Client: Which surface of the target does this binder cover?

Consultant: A mostly helical face of a DUF982 domain-containing protein from an unclassified Rhizobium, where nonpolar side chains lie among charged ones. Whatever I say about binding comes from computed structures and predicted outcomes, with no laboratory measurement behind it.

Client: Here is the target, which may be one domain of the protein: MGEVVAVQMKAHWSMPVSITTPQRLIKVVRGPEEAHAALMHAWPDGVHRDRFLSAKRACIAALCGRQTPQYARTMFVYACQEARIPYREGNLPL

And here is the starting minibinder, 68 residues long: SEEEKELLKKFAKRMYKLLLKIAKKKGYSEELVKRIYKIGLDLIEDEDSNKEDVIDFFKNAVDIFLAN

Structure prediction before any mutation:
Amino acid sequence: MGEVVAVQMKAHWSMPVSITTPQRLIKVVRGPEEAHAALMHAWPDGVHRDRFLSAKRACIAALCGRQTPQYARTMFVYACQEARIPYREGNLPL
Amino acid sequence: SEEEKELLKKFAKRMYKLLLKIAKKKGYSEELVKRIYKIGLDLIEDEDSNKEDVIDFFKNAVDIFLAN
């Protein structure tokens, strides 16, 4: 059976964000759903969490259609910077 | 509170059953409904989320399923 998917759950970023989690796993994050999962389950504890909180809210808002997927991506990248998560944008070699 | 979380989990379970019923009629996969439910449960356990965040998430999912 073909899947009829709600538009918000299909909202992939044209340029993914690859991160290295605190567990030293590389994850290619392609949209708000994957970004939210990373923020919930693969994020370090930290003293400064403003960008982390904004990213979680933005990802949920994007899944609900109240925010653009691009805004959620921007907030996710800011959260990576705040947490000092190594990240790369796009399909970079190696 | 733990009592609030339990009420939200009951609410989430009712929403999950509703979403499954709509999905069956509309041809959406059960896997999509499970992905939505997982996010909702994560929100219930998230110390940075409140009751309104959980309720809004599930209501929005129902609205989207009904509109499509």

What happens with Ser29Thr, Leu32Ile, Arg35Leu and Phe65Trp?

Consultant: In the binder's second helix, Leu32 touches target Val5 and Met9, while Arg35 touches Met9 and forms a salt bridge with target Glu33. Binder Ser29 and Phe65 have no stable contacts. Predicted affinity decreases sharply. Ile32 and Trp65 meet target Val5, and Leu35 meets target Lys10. Losing the salt bridge may contribute.

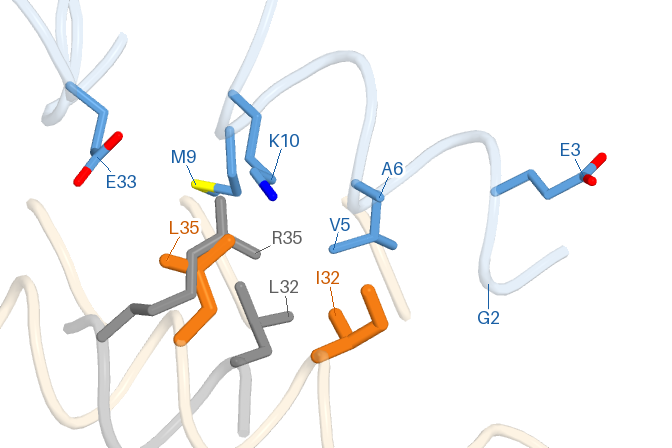
Leu32Ile and Arg35Leu near target Val5, Met9, Lys10 and Glu33, with old side chains gray, new ones orange and target residues blue. Here and below, any dashes link polar atoms that lie close in one sampled model; the text counts only contacts that most of the models share.

Client: What about Arg35Asn with Ile64Val?

Consultant: Arg35 pairs with target Glu33, and Ile64, in the third helix, rests on target Ala6. Predicted affinity decreases. The binder shifts, bringing Val64 against target Gln8 and Met9. Asn35 holds no contact, probably being too short to stand in for arginine.

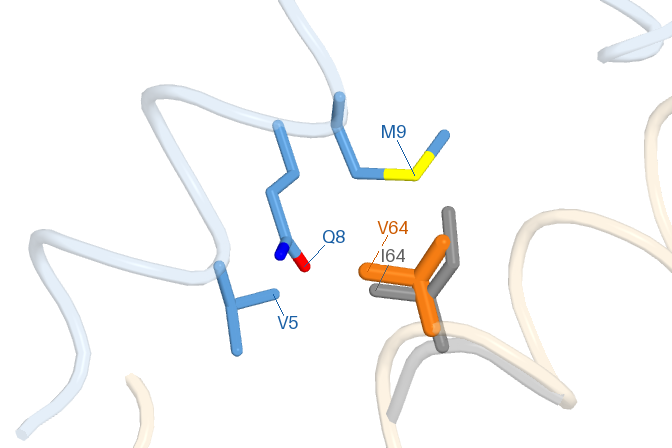
Ile64Val near target Val5, Gln8 and Met9, with the old binder overlaid on the new pose.

Client: And Tyr28Trp, Arg35Leu, Asn60Leu and Phe65Leu?

Consultant: Besides Arg35 and the unengaged Phe65, this changes Tyr28, a loop residue on target Val4, and Asn60, which hydrogen-bonds from the third helix to the backbone of target Cys64. There is a large decrease in predicted affinity. No reliable binding position emerges, so blaming the missing polar groups is conjecture.

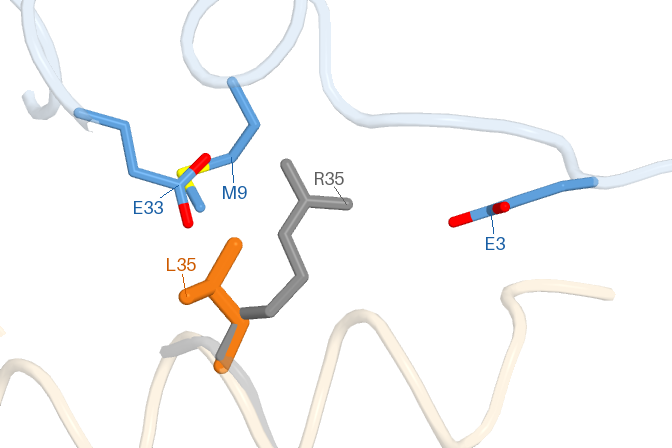
Arg35Leu overlaid on the earlier pose, near target Met9 and Glu33.

Client: How do Asp48Glu and Asn60Asp fare?

Consultant: Asp48, in a loop, forms salt bridges with target Arg49 and Lys56, and Asn60 bonds to target Cys64. Predicted affinity decreases greatly. The binder's placement is uncertain, leaving no contacts to explain why, though aspartate lacks asparagine's ability to donate a side-chain hydrogen bond.

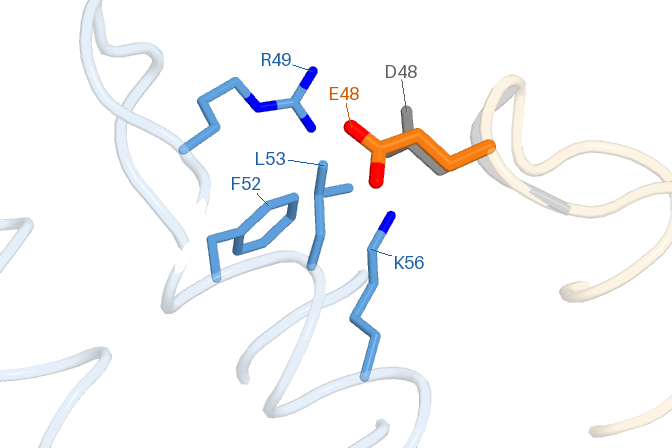
Asp48Glu overlaid on the earlier pose, near target Arg49, Leu53 and Lys56.

Client: What of Gly27Leu, Leu32Gln, Asp46Met and Asn60Phe?

Consultant: Gly27 has no regular partner, Leu32 covers target Val5 and Met9, and Asn60 meets target Cys64. Loop residue Asp46 touches target Met40 and pairs with Lys56. This variant decreases predicted affinity substantially. It has no dependable pose; giving up both a nonpolar contact and a charge pair may be responsible.

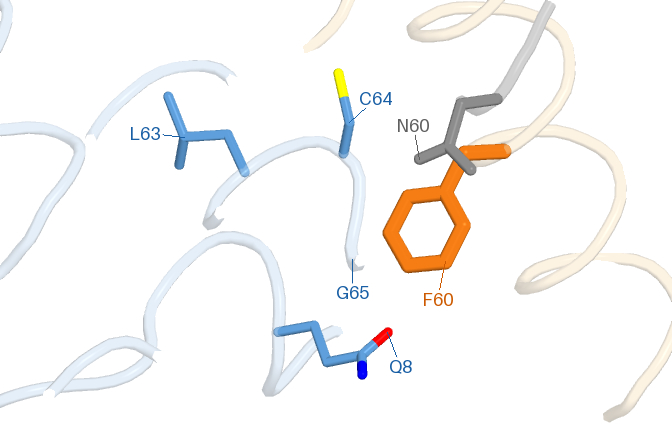
Asn60Phe near target Leu63, Cys64 and Gly65.

Client: Suppose the replacements are Arg35Thr and Ile64Met?

Consultant: Arg35 engages target Met9 and Glu33, and Ile64 touches target Ala6. Predicted affinity decreases steeply. Met64 reaches target Val5, Gln8, Met9 and Cys64, but Thr35 touches Glu33 without a salt bridge, and binder Asn60 loses its hydrogen bond. Broader packing apparently cannot cover those losses.

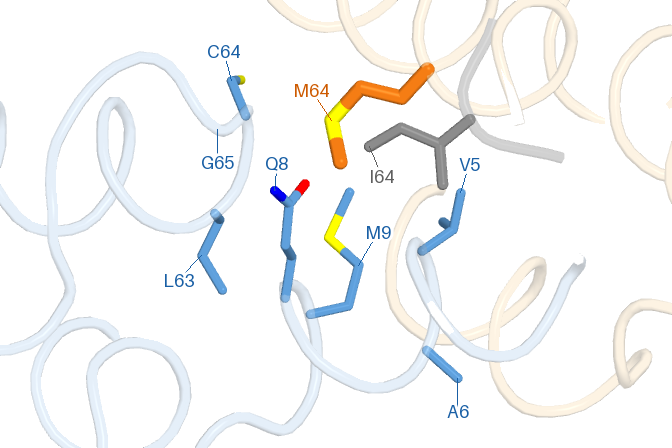
Ile64Met near target Val5, Gln8, Met9 and Cys64.

Client: What do Ile39Thr and Asn60His do?

Consultant: Ile39, in the second helix, lies against target Met9, and Asn60 bonds to target Cys64. Predicted affinity increases, and this variant becomes the parent sequence. The binder shifts: Thr39 hydrogen-bonds to target Glu33 and touches Leu63, while His60 lies on target Cys64 and Gly65. Threonine's hydroxyl and methyl plausibly suit this mixed patch, but either replacement could account for the gain.

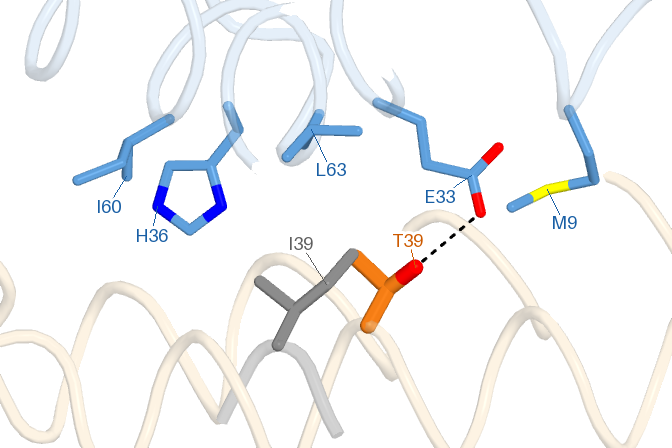
Ile39Thr near target Met9, Glu33 and Leu63.

Client: On that parent sequence, what about Asp46Gln, Asp48Ala, Phe57Glu and Phe65Arg?

Consultant: Both aspartates pair with target Lys56, and Asp46 also hydrogen-bonds to target His36. In the third helix, Phe57 now touches target Leu63 and Phe65 target Val5. The decrease in predicted affinity is large. No trustworthy pose results, perhaps because charge is removed beside a lysine and added at nonpolar contacts.

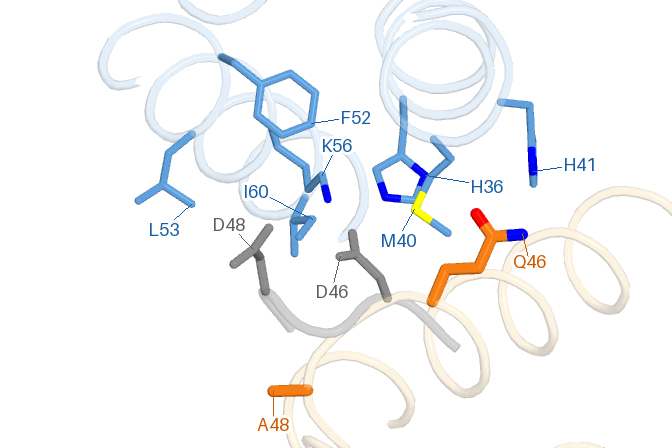
Asp46Gln and Asp48Ala overlaid on the earlier pose, near target His36, Leu53 and Lys56.

Client: And Ser29Ala, Asp42Leu, Leu43Ile and Asp48Asn?

Consultant: Ser29 has no lasting contact. In the second helix, Asp42 grazes target His36, Met40 and His41, and Leu43 touches target Ile60. Asp48 meets target Leu53 and Lys56. Here predicted affinity increases, so all four enter the parent sequence. Leu42 settles against target His36, Ala37, Met40 and His41, Ile43 keeps its partner, and Asn48 trades the salt bridge for a hydrogen bond. Leucine's fuller packing is a plausible cause, though it is not isolated.

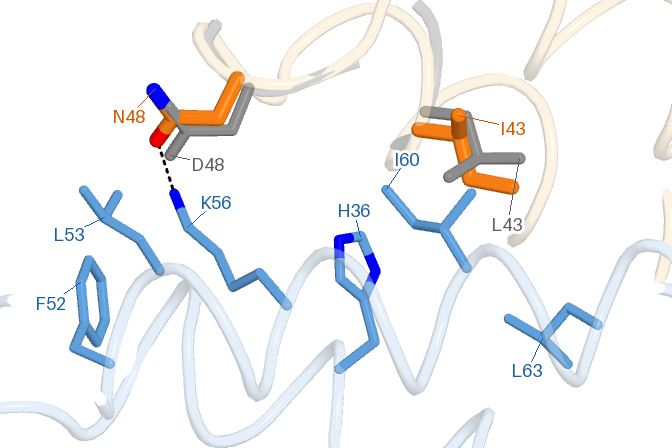
Asp48Asn and Leu43Ile near target Leu53, Lys56 and Ile60.

Client: What follows from Tyr28His, Glu45Arg, Asp46Pro and Asp56Glu?

Consultant: Tyr28 covers target Gly2 and Val5, Glu45 skims target Met40, Asp46 holds target His36 and Lys56, and Asp56 pairs with target Arg66. Predicted affinity decreases markedly. The binder sits differently, with Arg45 on target His41, Glu56 paired with target Lys56, and His28 and Pro46 disengaged. Proline cannot make aspartate's bonds and may distort the loop.

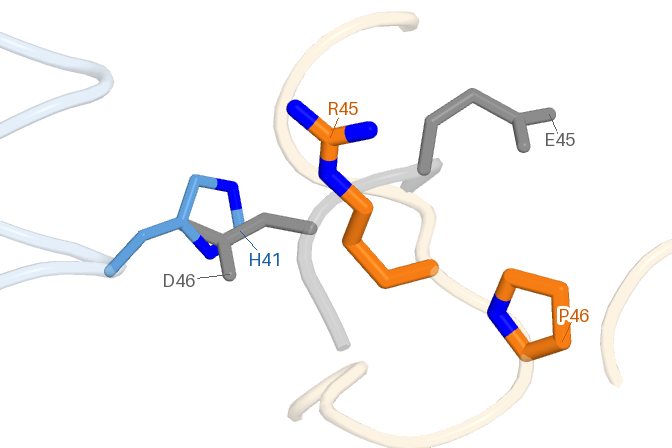
Asp46Pro and Glu45Arg near target His41, with the old binder overlaid on the new pose.

Client: How about Tyr28Glu with Phe57Trp?

Consultant: Tyr28 lies on target Gly2 and Val5, and Phe57 on target Leu63. The pair strongly decreases predicted affinity. Trp57 adds target Met9, but Glu28 only brushes Val5, and binder Arg35 loses a salt bridge to target Glu34. Glutamate probably suits that nonpolar spot poorly, and tryptophan may disturb neighbouring contacts.

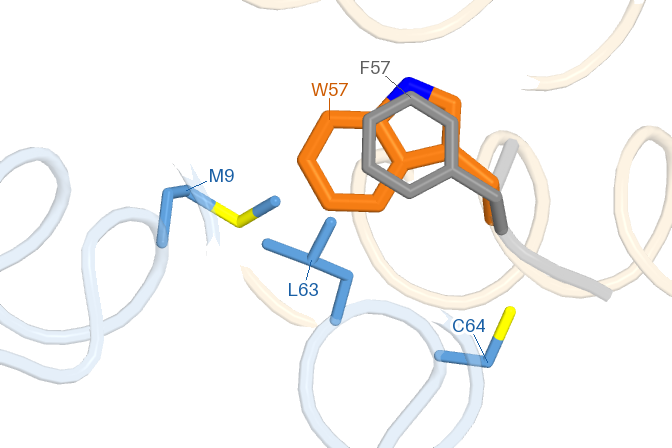
Phe57Trp near target Met9 and Leu63.

Client: What about Leu32Val, Asp46Asn, Asn48Gly and Glu52Gln?

Consultant: Leu32 touches target Val5 and Ala6, Asp46 and Asn48 hold target Lys56, and Glu52 grazes target Arg66. Predicted affinity decreases by a wide margin. Val32 retains only Ala6, Asn46 keeps the bond to target His36 without the salt bridge, and Gly48 merely skims target Arg57. A looser hold on Lys56 is a likely contributor.

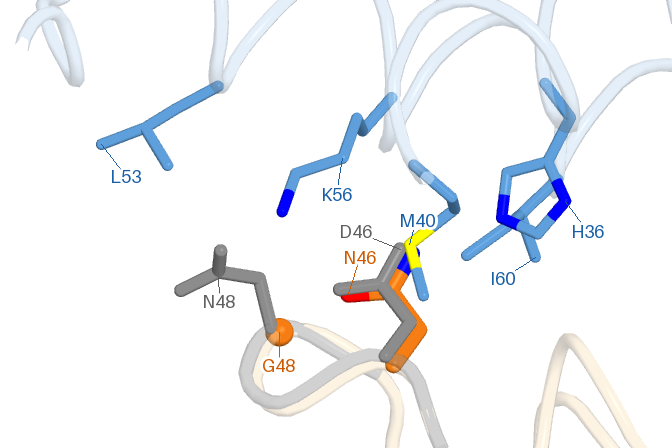
Asp46Asn and Asn48Gly near target His36, Leu53 and Lys56.

Client: And Tyr28Val, Ile36Tyr, His60Thr and Ile64Trp?

Consultant: Tyr28 meets target Gly2 and Val5, Ile36 target Met9, His60 target Cys64 and Gly65, and Ile64 target Val5, Gln8 and Met9. The result is a decrease in predicted affinity. Tyr36 keeps Met9 and Thr60 hydrogen-bonds to the Cys64 backbone, but Val28 disengages and Trp64 retains only Gln8. Thinner packing around target Val5 may explain it.

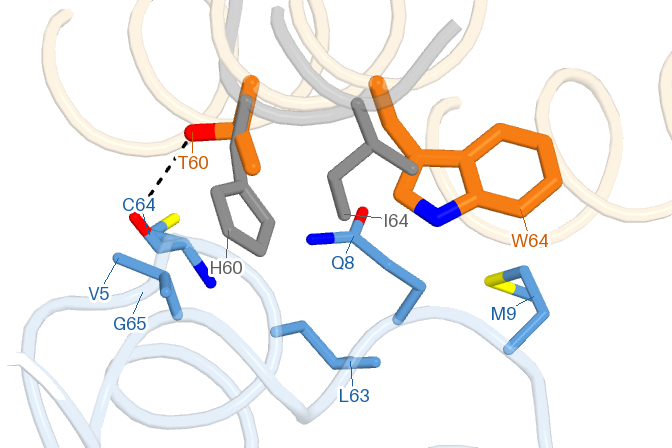
His60Thr and Ile64Trp near target Val5, Gln8 and Cys64.

Client: What happens with Arg35Val and Glu52Lys?

Consultant: Arg35 bridges to target Glu33 and Glu34, despite lying near the positive target Lys10. Glu52 hardly reaches target Arg66. Predicted affinity decreases sharply. Val35 only brushes Glu33, Lys52 has no stable partner, and binder Thr39 loses its hydrogen bond. This suggests that the acidic patch prefers a long, positive side chain.

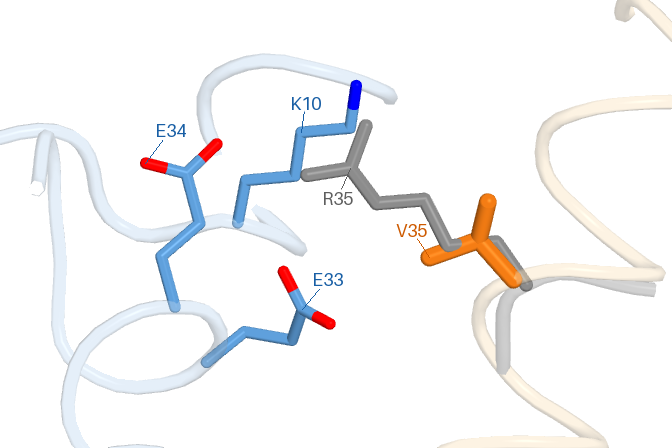
Arg35Val near target Lys10, Glu33 and Glu34.

Client: How do Leu32Lys, Ile43Phe, Asp46Ser and Asn48Ala compare?

Consultant: Leu32 rests on target Val5 and Ala6, Ile43 on target Ile60, and both loop residues on target Lys56. A large decrease in predicted affinity follows. The binder cannot be placed reliably, so contacts offer no explanation, though both loop side chains become shorter.

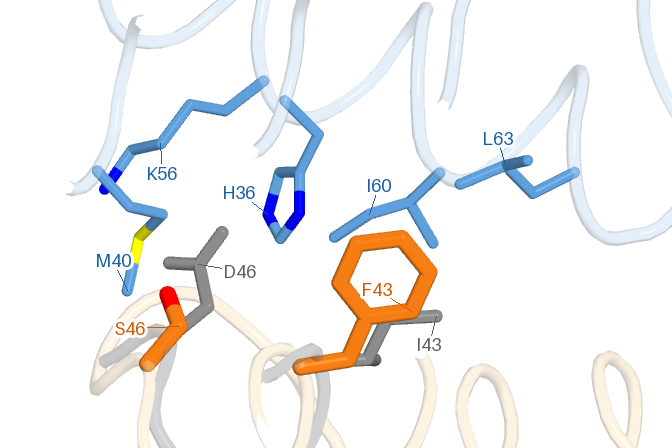
Ile43Phe and Asp46Ser overlaid on the earlier pose, near target His36, Lys56 and Ile60.

Client: What of Ile43Asn with Phe65Tyr?

Consultant: Ile43 touches target Ile60, and Phe65 target Val5. Predicted affinity decreases greatly. The pose is uncertain, but both replacements bring polar groups to nonpolar partners, where shedding water may be costly.

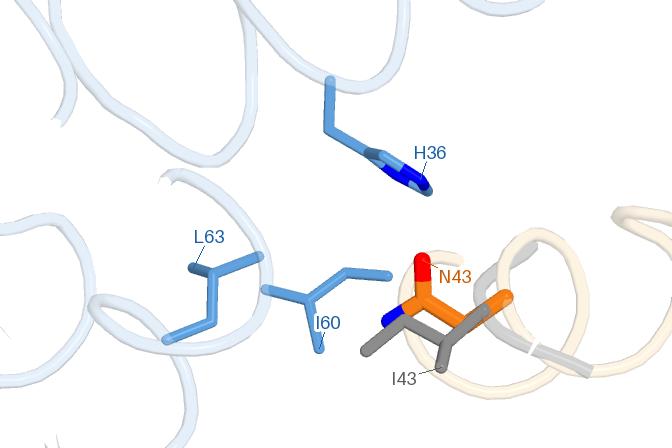
Ile43Asn overlaid on the earlier pose, near target His36, Ile60 and Leu63.

Client: And Leu32Lys with Asp46Glu?

Consultant: Leu32 covers target Val5 and Ala6, while Asp46 engages target His36, Met40 and Lys56. Together the replacements decrease predicted affinity substantially. Glu46 preserves those contacts, including the salt bridge, whereas Lys32 holds none. That points toward the lost leucine without clearing the longer glutamate.

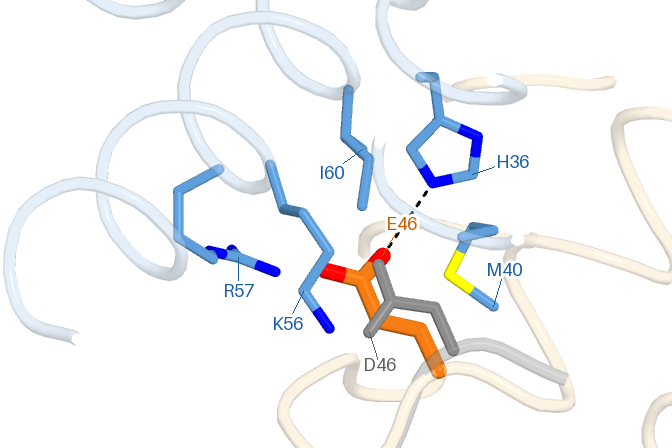
Asp46Glu near target His36, Met40 and Lys56.

Client: What do Leu32Gln, Arg35Tyr, Leu42Ile and Phe65Tyr do?

Consultant: Leu32 and Phe65 share target Val5, Arg35 pairs with target Glu33 and Glu34, and Leu42 covers target His36, Ala37, Met40 and His41. Predicted affinity decreases steeply. Tyr65 stays on Val5, but Gln32 leaves it and hydrogen-bonds to target Lys10. Tyr35 forms no salt bridges, and Ile42 keeps only Met40 and His41. Lost charge pairing and reduced packing probably combine.

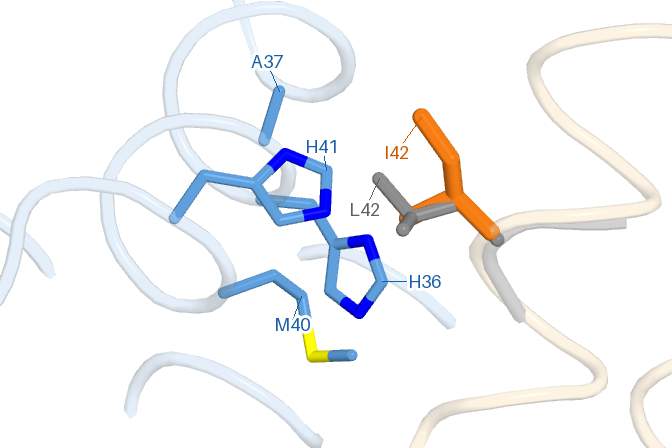
Leu42Ile near target His36, Ala37, Met40 and His41.

Client: Which design is best overall?

Consultant: The one carrying Ser29Ala, Ile39Thr, Asp42Leu, Leu43Ile, Asp48Asn and Asn60His, with a large increase in predicted affinity over the start and a confidently modelled interface: SEEEKELLKKFAKRMYKLLLKIAKKKGYAEELVKRIYKTGLLIIEDENSNKEDVIDFFKHAVDIFLAN

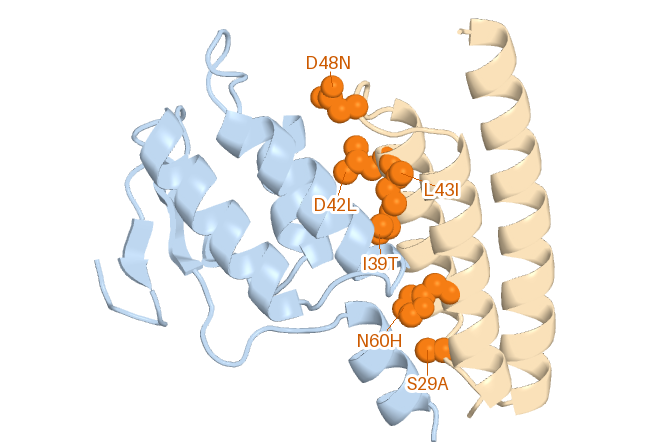
The whole final complex, target pale blue and binder pale orange, with side chains that differ from the start as orange spheres.

Client: So what does this target want from a binder?

Consultant: Since replacements always come in groups, each preference is an inference. The predictions favor nonpolar or aromatic cover over target Val5, Ala6 and Met9, supplied by binder Tyr28, Leu32, Ile36, Ile64 and Phe65. They also favor leucine at binder position 42 against the patch around target Met40, an aliphatic residue at 43 against target Ile60, and phenylalanine at 57 against target Leu63.

Among polar contacts, they favor binder Arg35 beside target Glu33 and Glu34, a small hydrogen-bond donor at 39 for Glu33, and Asp46 with Asn48 around target Lys56. Binder His60 covers target Cys64 and Gly65, while Asp53 and Asp56 pair with target Arg66.

They disfavor replacing binder Arg35 or Asp46, putting polar or charged groups at 32 or 43, and enlarging Ile64. Extra contacts at one position do not assure higher predicted affinity when salt bridges or hydrogen bonds disappear elsewhere.